Client: What surface does the binder cover? The target is small ribosomal subunit protein uS7c, and the starting design is a minibinder of 64 residues.

Target sequence: MARKRISGKRVQPLDPKYQNSNVQNLVNHVLKLGKKQLAYRLVYKALELAESKTNQDAIEILDEAINQATPSTVVKARRIRGSAQQVPRDIKPETGKALAIRWLVSAARARTNVGMANKLANELIDASQGQGGAVRKRQETHRMAESNRQSAG

Starting binder: GESEDERYERLLAEELREAGFTDEEIARAVAKRPPNMSAEDWAYDIVFMAGQSQAELRAFLASQ

Structure prediction before any mutation:
């Protein structure tokens, strides 16, 4: 029987190098179809660069980057009596981590470094230190949620 | 053997083909590599673009 589960949720194997779910989730976000060999090489290169530049363990950098970029609350557009409003919504940790990974990847893409491995490494390092585009996205999202909580009254 | 650039060009072609890109699209992806970028870094950029949006990669490959 293939590795695919019959239940409604597929359990993905962990990455072969670090055996870490955050690494695997990052790889899956880079390339969802195909062999993923280059996606693994890209992520591993970014982690090695992050480790080399900081002399800190790559997994600790990644885990902290995700933690710093993970929102607990977002805003969701709702139509209330014909008016579009932004309403705060508390979200589950799993949903928050998925958003954090998406924001980290998007923020890395926006960087001016040469090559995606360098971009991803630098974003991960900055996020692990409470900086960078993904952390700014989380901060902005929380600020909007708080502002709309007061307005939604 | 195979040079490092040839290796990454082959790996890129294999992954794009698995993702459903045509041989013509793959040839364009390989040909668009900037002269200041290694085949390795270029393969990462292309794979990353495909992973975010295959439609965006196809539009990029169709451009001049």
């Amino acid at each position: 029987m293939a590795r695919k589960r019959i239940s409604g949720k597929r359990v993905q194997p962990l990455d072969p190098k670090y055996q870490n779910s955050n690494v695997q989730n990052l790889v899956n976000h880079v390339l969802k179809l195909g062999k993923k060999q280059l996606a693994y090489r890209l992520v591993y290169k970014a982690l090695e660069l992050a480790e080399s530049k900081t002399n800190q363990d790559a997994i600790e950098i990644l885990d902290e980057a995700i933690n710093q970029a993970t929102p607990s609350t977002v805003v969701k557009a709702r139509r209330i009596r014909g008016s579009a409003q932004q309403v705060p919504r508390d979200i589950k940790p799993e949903t928050g981590k998925a958003l954090a990974i998406r924001w980290l990847v998007s923020a890395a893409r926006a960087r001016t470094n040469v090559g995606m491995a360098n971009k991803l490494a630098n974003e991960l390092i900055d996020a692990s230190q409470g900086q960078g585009g993904a952390v700014r996205k989380r901060q902005e999202t929380h600020r909007m949620a708080e502002s709309n909580r007061q307005s939604a009254g | 053997g195979e040079s490092e650039d040839e290796r990454y060009e082959r790996l890129l072609a294999e992954e794009l083909r698995e993702a459903g890109f045509t041989d013509e699209e793959i040839a364009r992806a390989v040909a668009k590599r900037p002269p200041n970028m290694s085949a390795e870094d270029w393969a990462y950029d292309i794979v990353f673009m495909a992973g975010q949006s295959q439609a965006e990669l196809r539009a990029f490959l169709a451009s001049q």

Consultant: It covers a largely helical, positively charged face. One target helix presents Gln37, Leu38, Arg41, Leu42 and Lys45, with His29, Leu31 and a loop before it, and Val105, Arg109 and Met116 nearby. The binder meets it mainly through its first and third helices. All structures here are predicted, and every change in binding is a computer model's judgment of them, not a measurement.

Client: What happens with methionine in place of the binder's Gly51?

Consultant: Computed binding goes down sharply, and the mutant has no reliable placement on the target. Gly51, in the third helix, just grazes the target's His29, Val30 and Leu31. Glycine has no side chain, so methionine may need room that is not there.

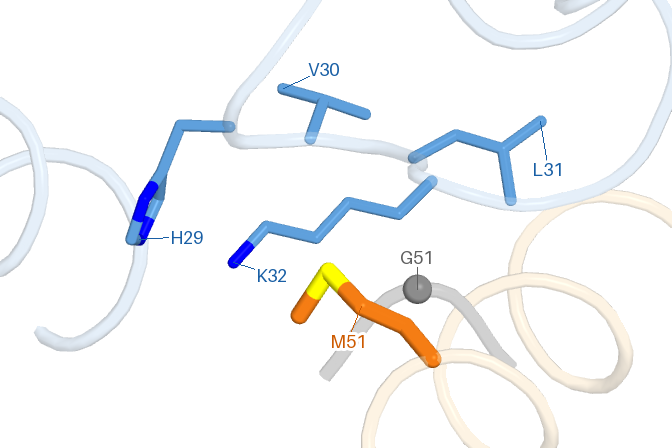
Methionine in place of Gly51 near the target's His29, Val30 and Leu31, with the old residue gray, the new one orange and target residues blue. These views use one predicted model apiece and draw its polar contacts as dashes; only those that persist from model to model count as bonds in the text.

Client: And asparagine in place of Leu11, in the binder's first helix?

Consultant: That is expected to be a much weaker binder, with an uncertain binding position. Leu11 rests against the target's Gln37, Leu38 and Arg41. A shorter, polar side chain is probably a poor partner for Leu38 and the hydrocarbon stem of Arg41.

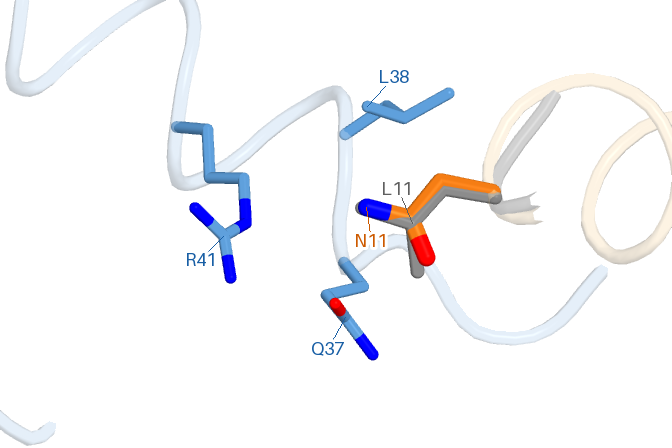
Asparagine in place of Leu11, overlaid on the earlier pose beside the target's Gln37, Leu38 and Arg41.

Client: How about tyrosine in place of Leu11?

Consultant: Computed binding goes down a long way, again without a trustworthy pose. Tyrosine offers plenty of nonpolar surface, but its long, flat ring may not fit where leucine sits. Shape seems to matter alongside hydrophobicity.

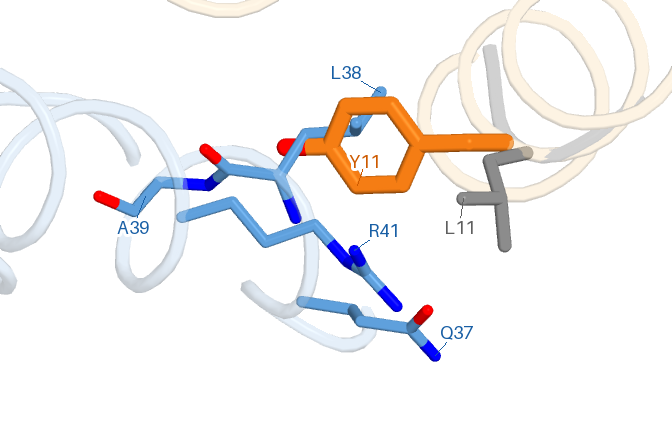
Tyrosine in place of Leu11, overlaid on the earlier pose near the target's Gln37, Leu38 and Arg41.

Client: What does proline in place of Gln54 do?

Consultant: This mutant is expected to be a stronger binder and becomes the running best. Gln54, in the binder's fourth helix, only brushes the target's Leu33, and proline makes no lasting contact, so contacts do not explain the gain. Proline restricts the backbone and may steady the start of that helix.

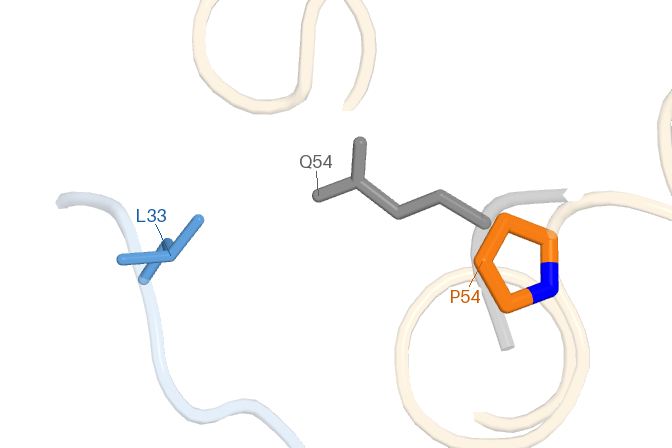
Proline in place of Gln54, with the target's Leu33.

Client: With Pro54 kept, what about aspartate in place of Glu24?

Consultant: Computed binding goes down steeply. Neither residue at this position in the binder's second helix keeps any contact with the target, so the interface offers no explanation. Aspartate has the same charge but suits helices less well, which might unsettle the binder's fold.

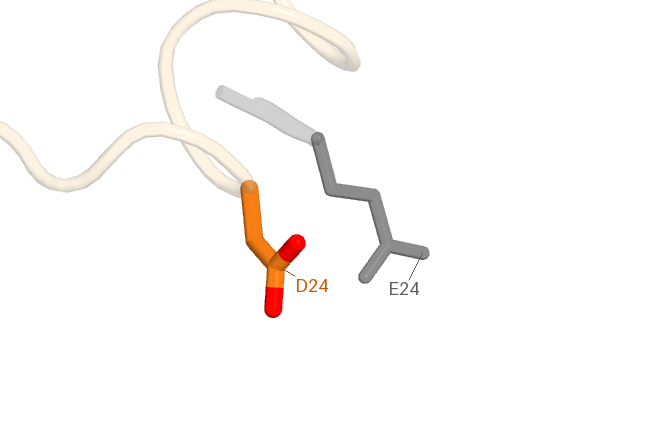
Aspartate in place of Glu24, with no target residue near enough to draw.

Client: And tryptophan in place of Arg7, in the binder's first helix?

Consultant: It is expected to be a far weaker binder. Arg7 lies close to the target's Arg41, positive beside positive, whereas tryptophan lies against that residue. Trading repulsion for packing looks helpful, so these contacts do not account for the loss.

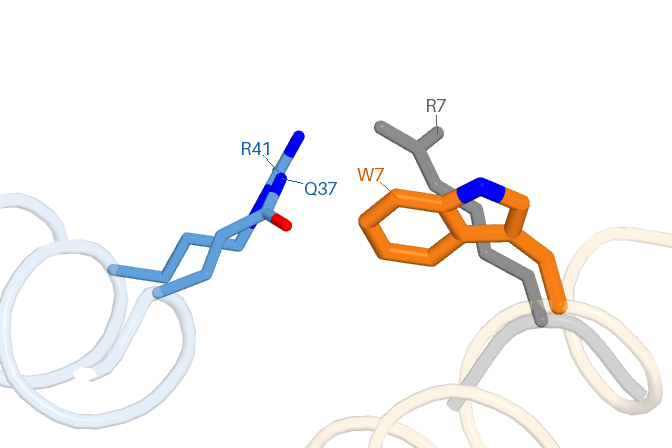
Tryptophan in place of Arg7, beside the target's Gln37 and Arg41.

Client: What comes of leucine in place of Ala50?

Consultant: Computed binding goes up, and Leu50 joins Pro54 in the running best. Ala50, in the binder's third helix, has no consistent contact with the target, but leucine reaches the target's Leu31. Bringing two nonpolar side chains together shields them from water, which probably explains the gain.

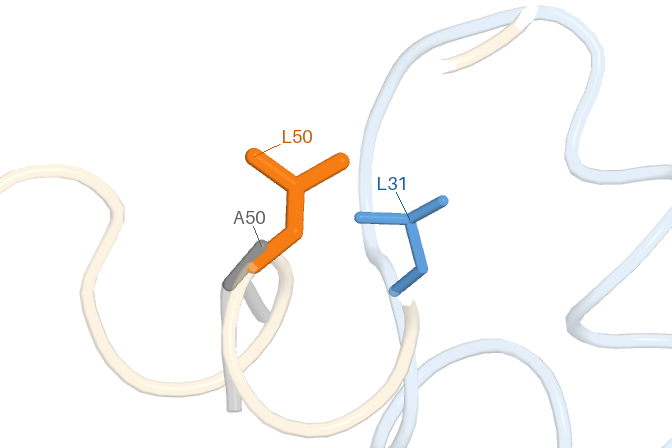
Leucine in place of Ala50, with the target's Leu31.

Client: On that design, how does alanine in place of Gln52 fare?

Consultant: It is expected to be a weaker binder. Gln52, in the third helix, hydrogen bonds to the backbone of the target's His29; alanine cannot, and merely skims the target's Arg109. The binder's Glu56 also loses its salt bridge to Arg109, and its Tyr44 leaves the target's Lys45. New contacts from the binder's Glu15 to Leu31 and Phe48 to Arg109 apparently do not compensate.

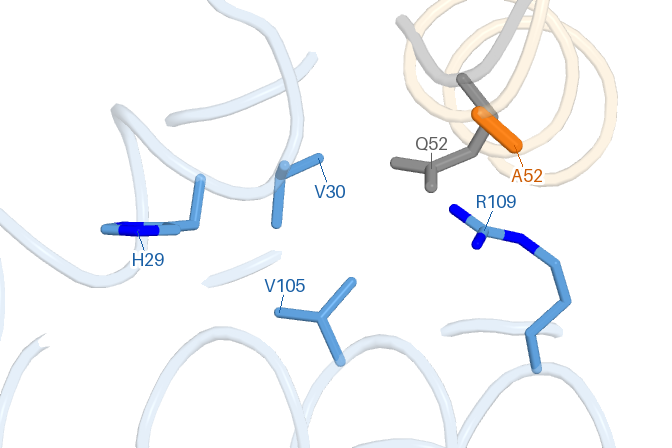
Alanine in place of Gln52, near the target's His29 and Arg109.

Client: What about glutamine in place of Glu18, in the binder's first helix?

Consultant: Computed binding goes down by a wide margin. Glu18 nestles against the target's Gly34 and Lys35, while glutamine holds no steady contact. Farther away, the binder's Phe48, Gln52 and Glu56 lose their contacts with the target's Leu42, His29 and Arg109, respectively. Glutamine is nearly the same shape, so the negative charge near this lysine-rich loop probably matters.

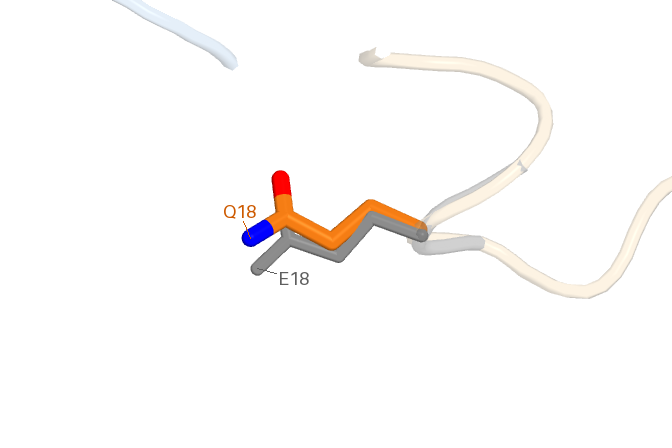
Glutamine in place of Glu18, with the old binder overlaid on the new pose and no target residue near enough to draw.

Client: And tyrosine in place of Glu18?

Consultant: A much weaker binder is expected, and the prediction cannot place it with confidence. Tyrosine removes the charge and brings a bulky ring to the spot beside the target's Gly34 and Lys35. Either could contribute.

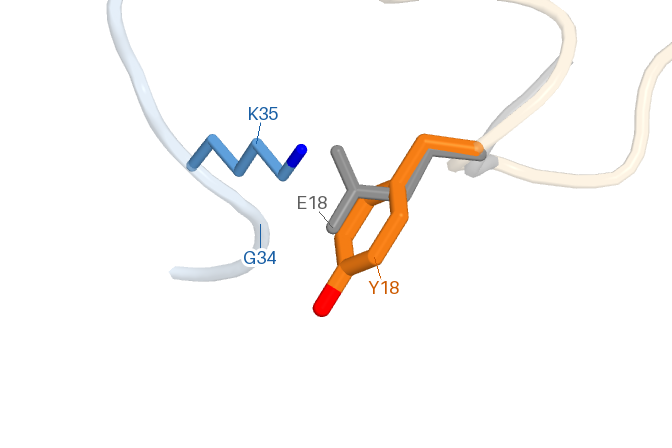
Tyrosine in place of Glu18, overlaid on the earlier pose by the target's Gly34 and Lys35.

Client: Back at the binder's position 11, what about threonine in place of Leu11?

Consultant: Computed binding goes down heavily, with no dependable pose. In the running best, Leu11 lies against the target's Leu38 and Arg41. Threonine is shorter, partly polar and less comfortable in a helix. Together with asparagine and tyrosine, it suggests a need for leucine's particular size and nonpolar shape.

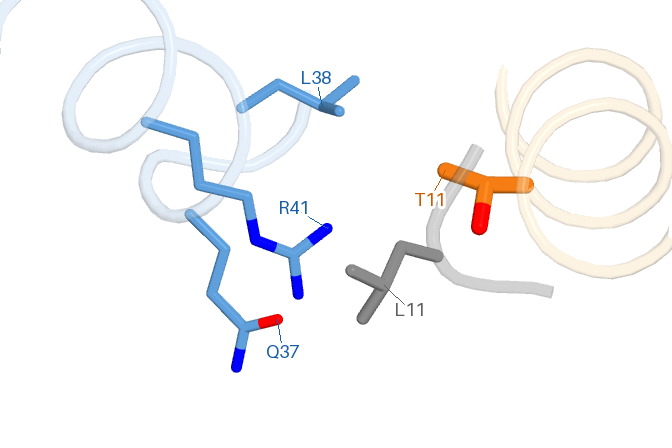
Threonine in place of Leu11, near the target's Gln37, Leu38 and Arg41.

Client: How does tryptophan in place of Tyr8 compare?

Consultant: The mutant is expected to be a weaker binder. In the binder's first helix, either ring covers the target's Leu38 and Arg41, but only tyrosine hydrogen bonds to Arg41. The binder's Leu11 also loses touch with Arg41, and its Ala43 with Leu38, so the larger ring may disturb its neighbours.

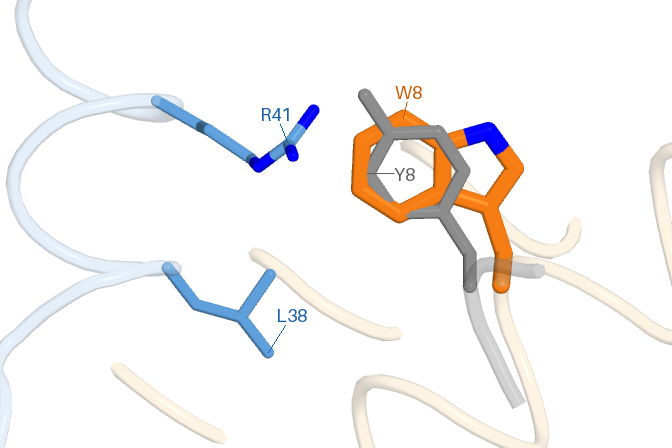
Tryptophan in place of Tyr8, with the target's Leu38 and Arg41.

Client: What follows from threonine in place of Glu40, in the binder's third helix?

Consultant: Computed binding goes down markedly. Glu40 forms a salt bridge with the target's Lys45 in the starting design, though it hardly meets it in the running best. Threonine does lie against Lys45, but the binder shifts. Its Tyr44 gains the target's Val30 and Met116, while its Tyr8 loses the hydrogen bond to Arg41, Leu11 leaves Arg41, and Leu12 leaves Leu38. That loosening of the first helix probably outweighs the new contacts.

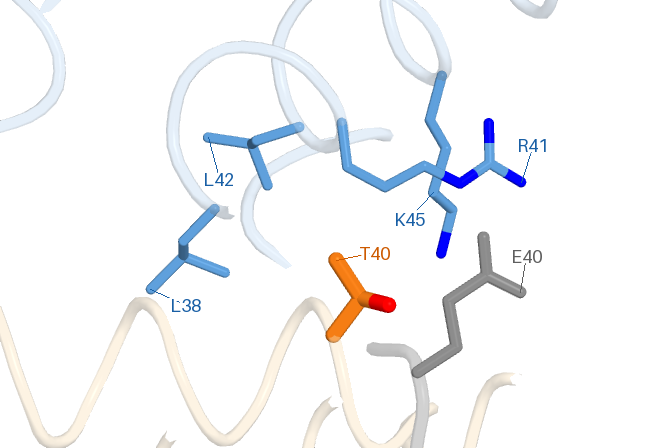
Threonine in place of Glu40, near the target's Arg41, Leu42 and Lys45.

Client: And serine in place of Tyr44, in the same helix?

Consultant: This is expected to be a far weaker binder. Tyr44 spans the target's Arg41, Leu42 and Lys45, while little serine keeps only Leu42. The binder's Leu11 and Leu12 also come away from the target's Arg41 and Leu38. Its Glu14 and Asp41 gain salt bridges to Lys35 and Lys45, and its Glu15 a hydrogen bond to the Lys36 backbone, but these seem a poor exchange for broad packing.

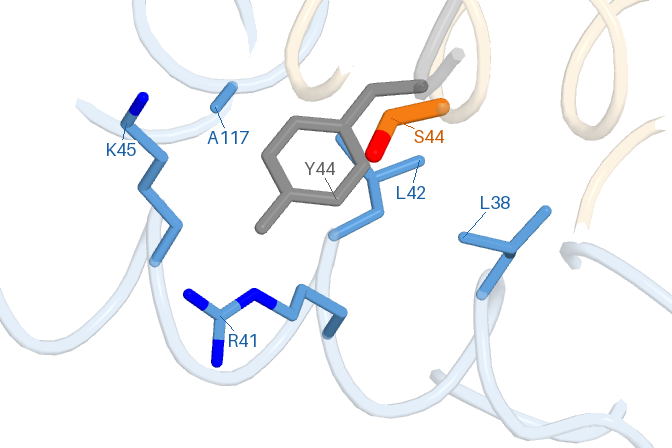
Serine in place of Tyr44, with the target's Arg41, Leu42 and Lys45.

Client: What about aspartate in place of the binder's Gln52?

Consultant: Computed binding goes down greatly, and the pose is in doubt. Glutamine's amide can donate a hydrogen bond to the backbone of the target's His29. Aspartate's shorter, charged side chain normally only accepts them. As with alanine, losing that bond is a plausible cause, and the charge may add a penalty.

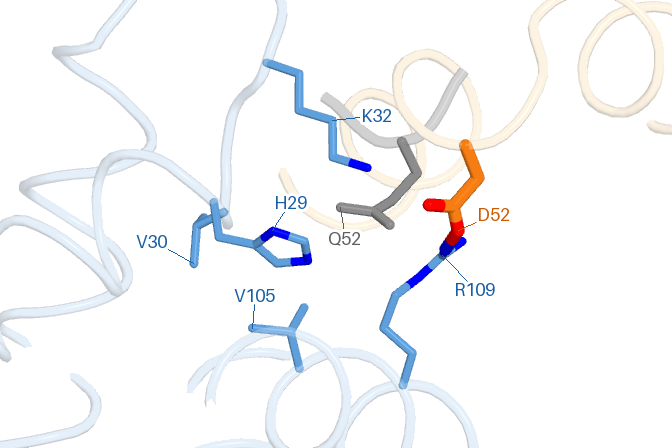
Aspartate in place of Gln52, near the target's His29, Val30 and Arg109.

Client: How does valine in place of the binder's Gly51 turn out?

Consultant: It is expected to be a much weaker binder, with no convincing placement. In the running best, Gly51 lightly touches the target's Val30 and Leu31. Both compact valine and flexible methionine do badly, suggesting that the close approach leaves little space for a side chain.

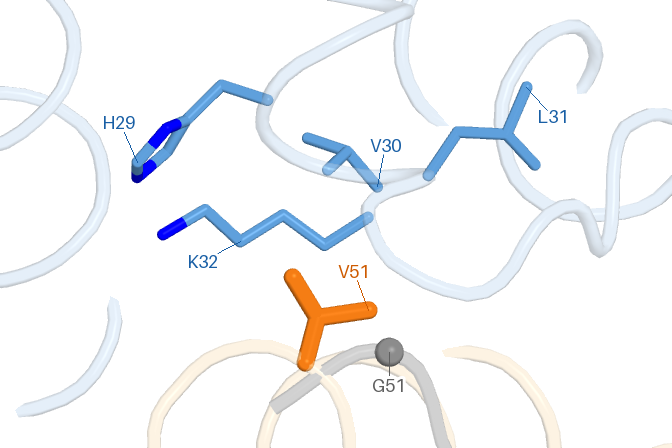
Valine in place of Gly51, beside the target's His29, Val30 and Leu31.

Client: And arginine in place of the binder's Glu18?

Consultant: Computed binding goes down sharply, and no reliable pose emerges. The substitution reverses the charge at the spot next to the target's Gly34 and Lys35, where repulsion is likely. Glutamine, tyrosine and arginine all lack the negative charge, which may be their shared problem.

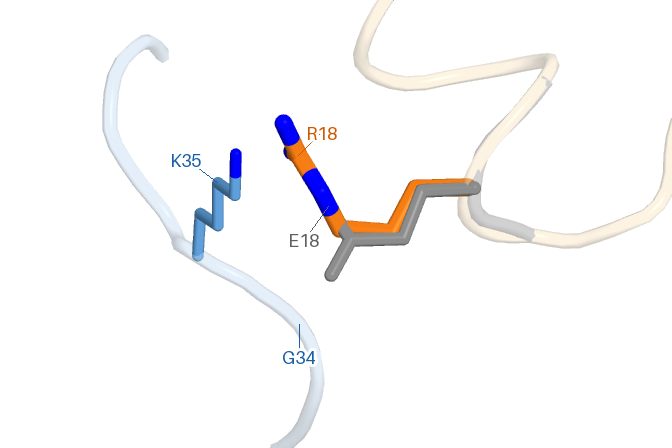
Arginine in place of Glu18, overlaid on the earlier pose by the target's Gly34 and Lys35.

Client: What does aspartate in place of Glu15 do, in the binder's first helix?

Consultant: Computed binding is essentially unchanged, so the running best keeps Glu15. Glutamate sits against the target's Lys36 and Leu38 and hydrogen bonds to the backbone of Gln37 and Leu38. Aspartate sits against Lys35, Gln37 and Leu38, keeps the Leu38 backbone bond and still hydrogen bonds to Gln37. The binder's Glu14 also gains a bond to Gln37, and its Tyr44 reaches Leu38. Either acid seems able to cap the start of this target helix, where backbone NH groups lack partners.

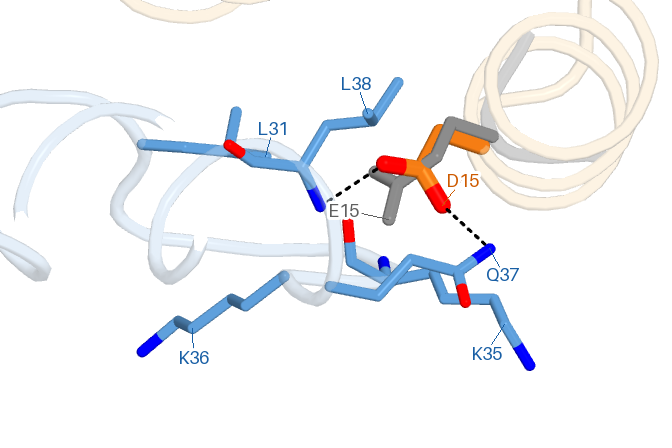
Aspartate in place of Glu15, with the target's Lys35, Lys36, Gln37 and Leu38.

Client: Which design is best overall?

Consultant: The one with proline in place of Gln54 and leucine in place of Ala50. It is expected to be a much stronger binder than the starting design, and its interface is predicted with confidence.

Its sequence: GESEDERYERLLAEELREAGFTDEEIARAVAKRPPNMSAEDWAYDIVFMLGQSPAELRAFLASQ

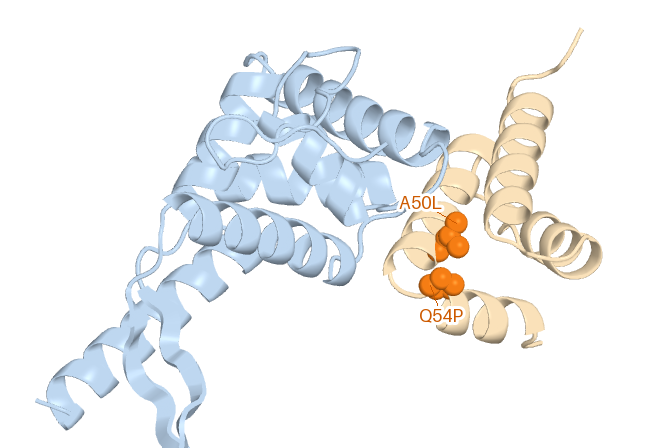
The whole final complex, with the target pale blue, the binder pale orange, and the binder's changed side chains, Leu50 and Pro54, as orange spheres.

Client: So what does this target want from a binder?

Consultant: The predictions favor a snug cover over the target's Leu38, Arg41 and Leu42. On the binder, that means tyrosines at 8 and 44, leucine at 11, and Leu50 reaching the target's Leu31. The binder's Leu12, Ala43, Val47 and Phe48 extend this nonpolar surface, although no substitution tests them.

Around it, they favor an acid at binder position 15 for the start of the target helix, glutamates at 18 and 40 toward the target's lysines, and glutamine at 52 for the His29 backbone. The binder's Asp45 and Glu56, also untested, engage the target's Met116 backbone and Arg109. Proline is favored at 54 despite making no steady contact.

They argue against adding bulk at binder position 51, reshaping Leu11, shrinking Tyr44 or removing the charge of Glu18. They also favor keeping Arg7 and Glu24, for reasons the contacts leave unclear, so neither an extra contact nor distance from the target makes a substitution safe.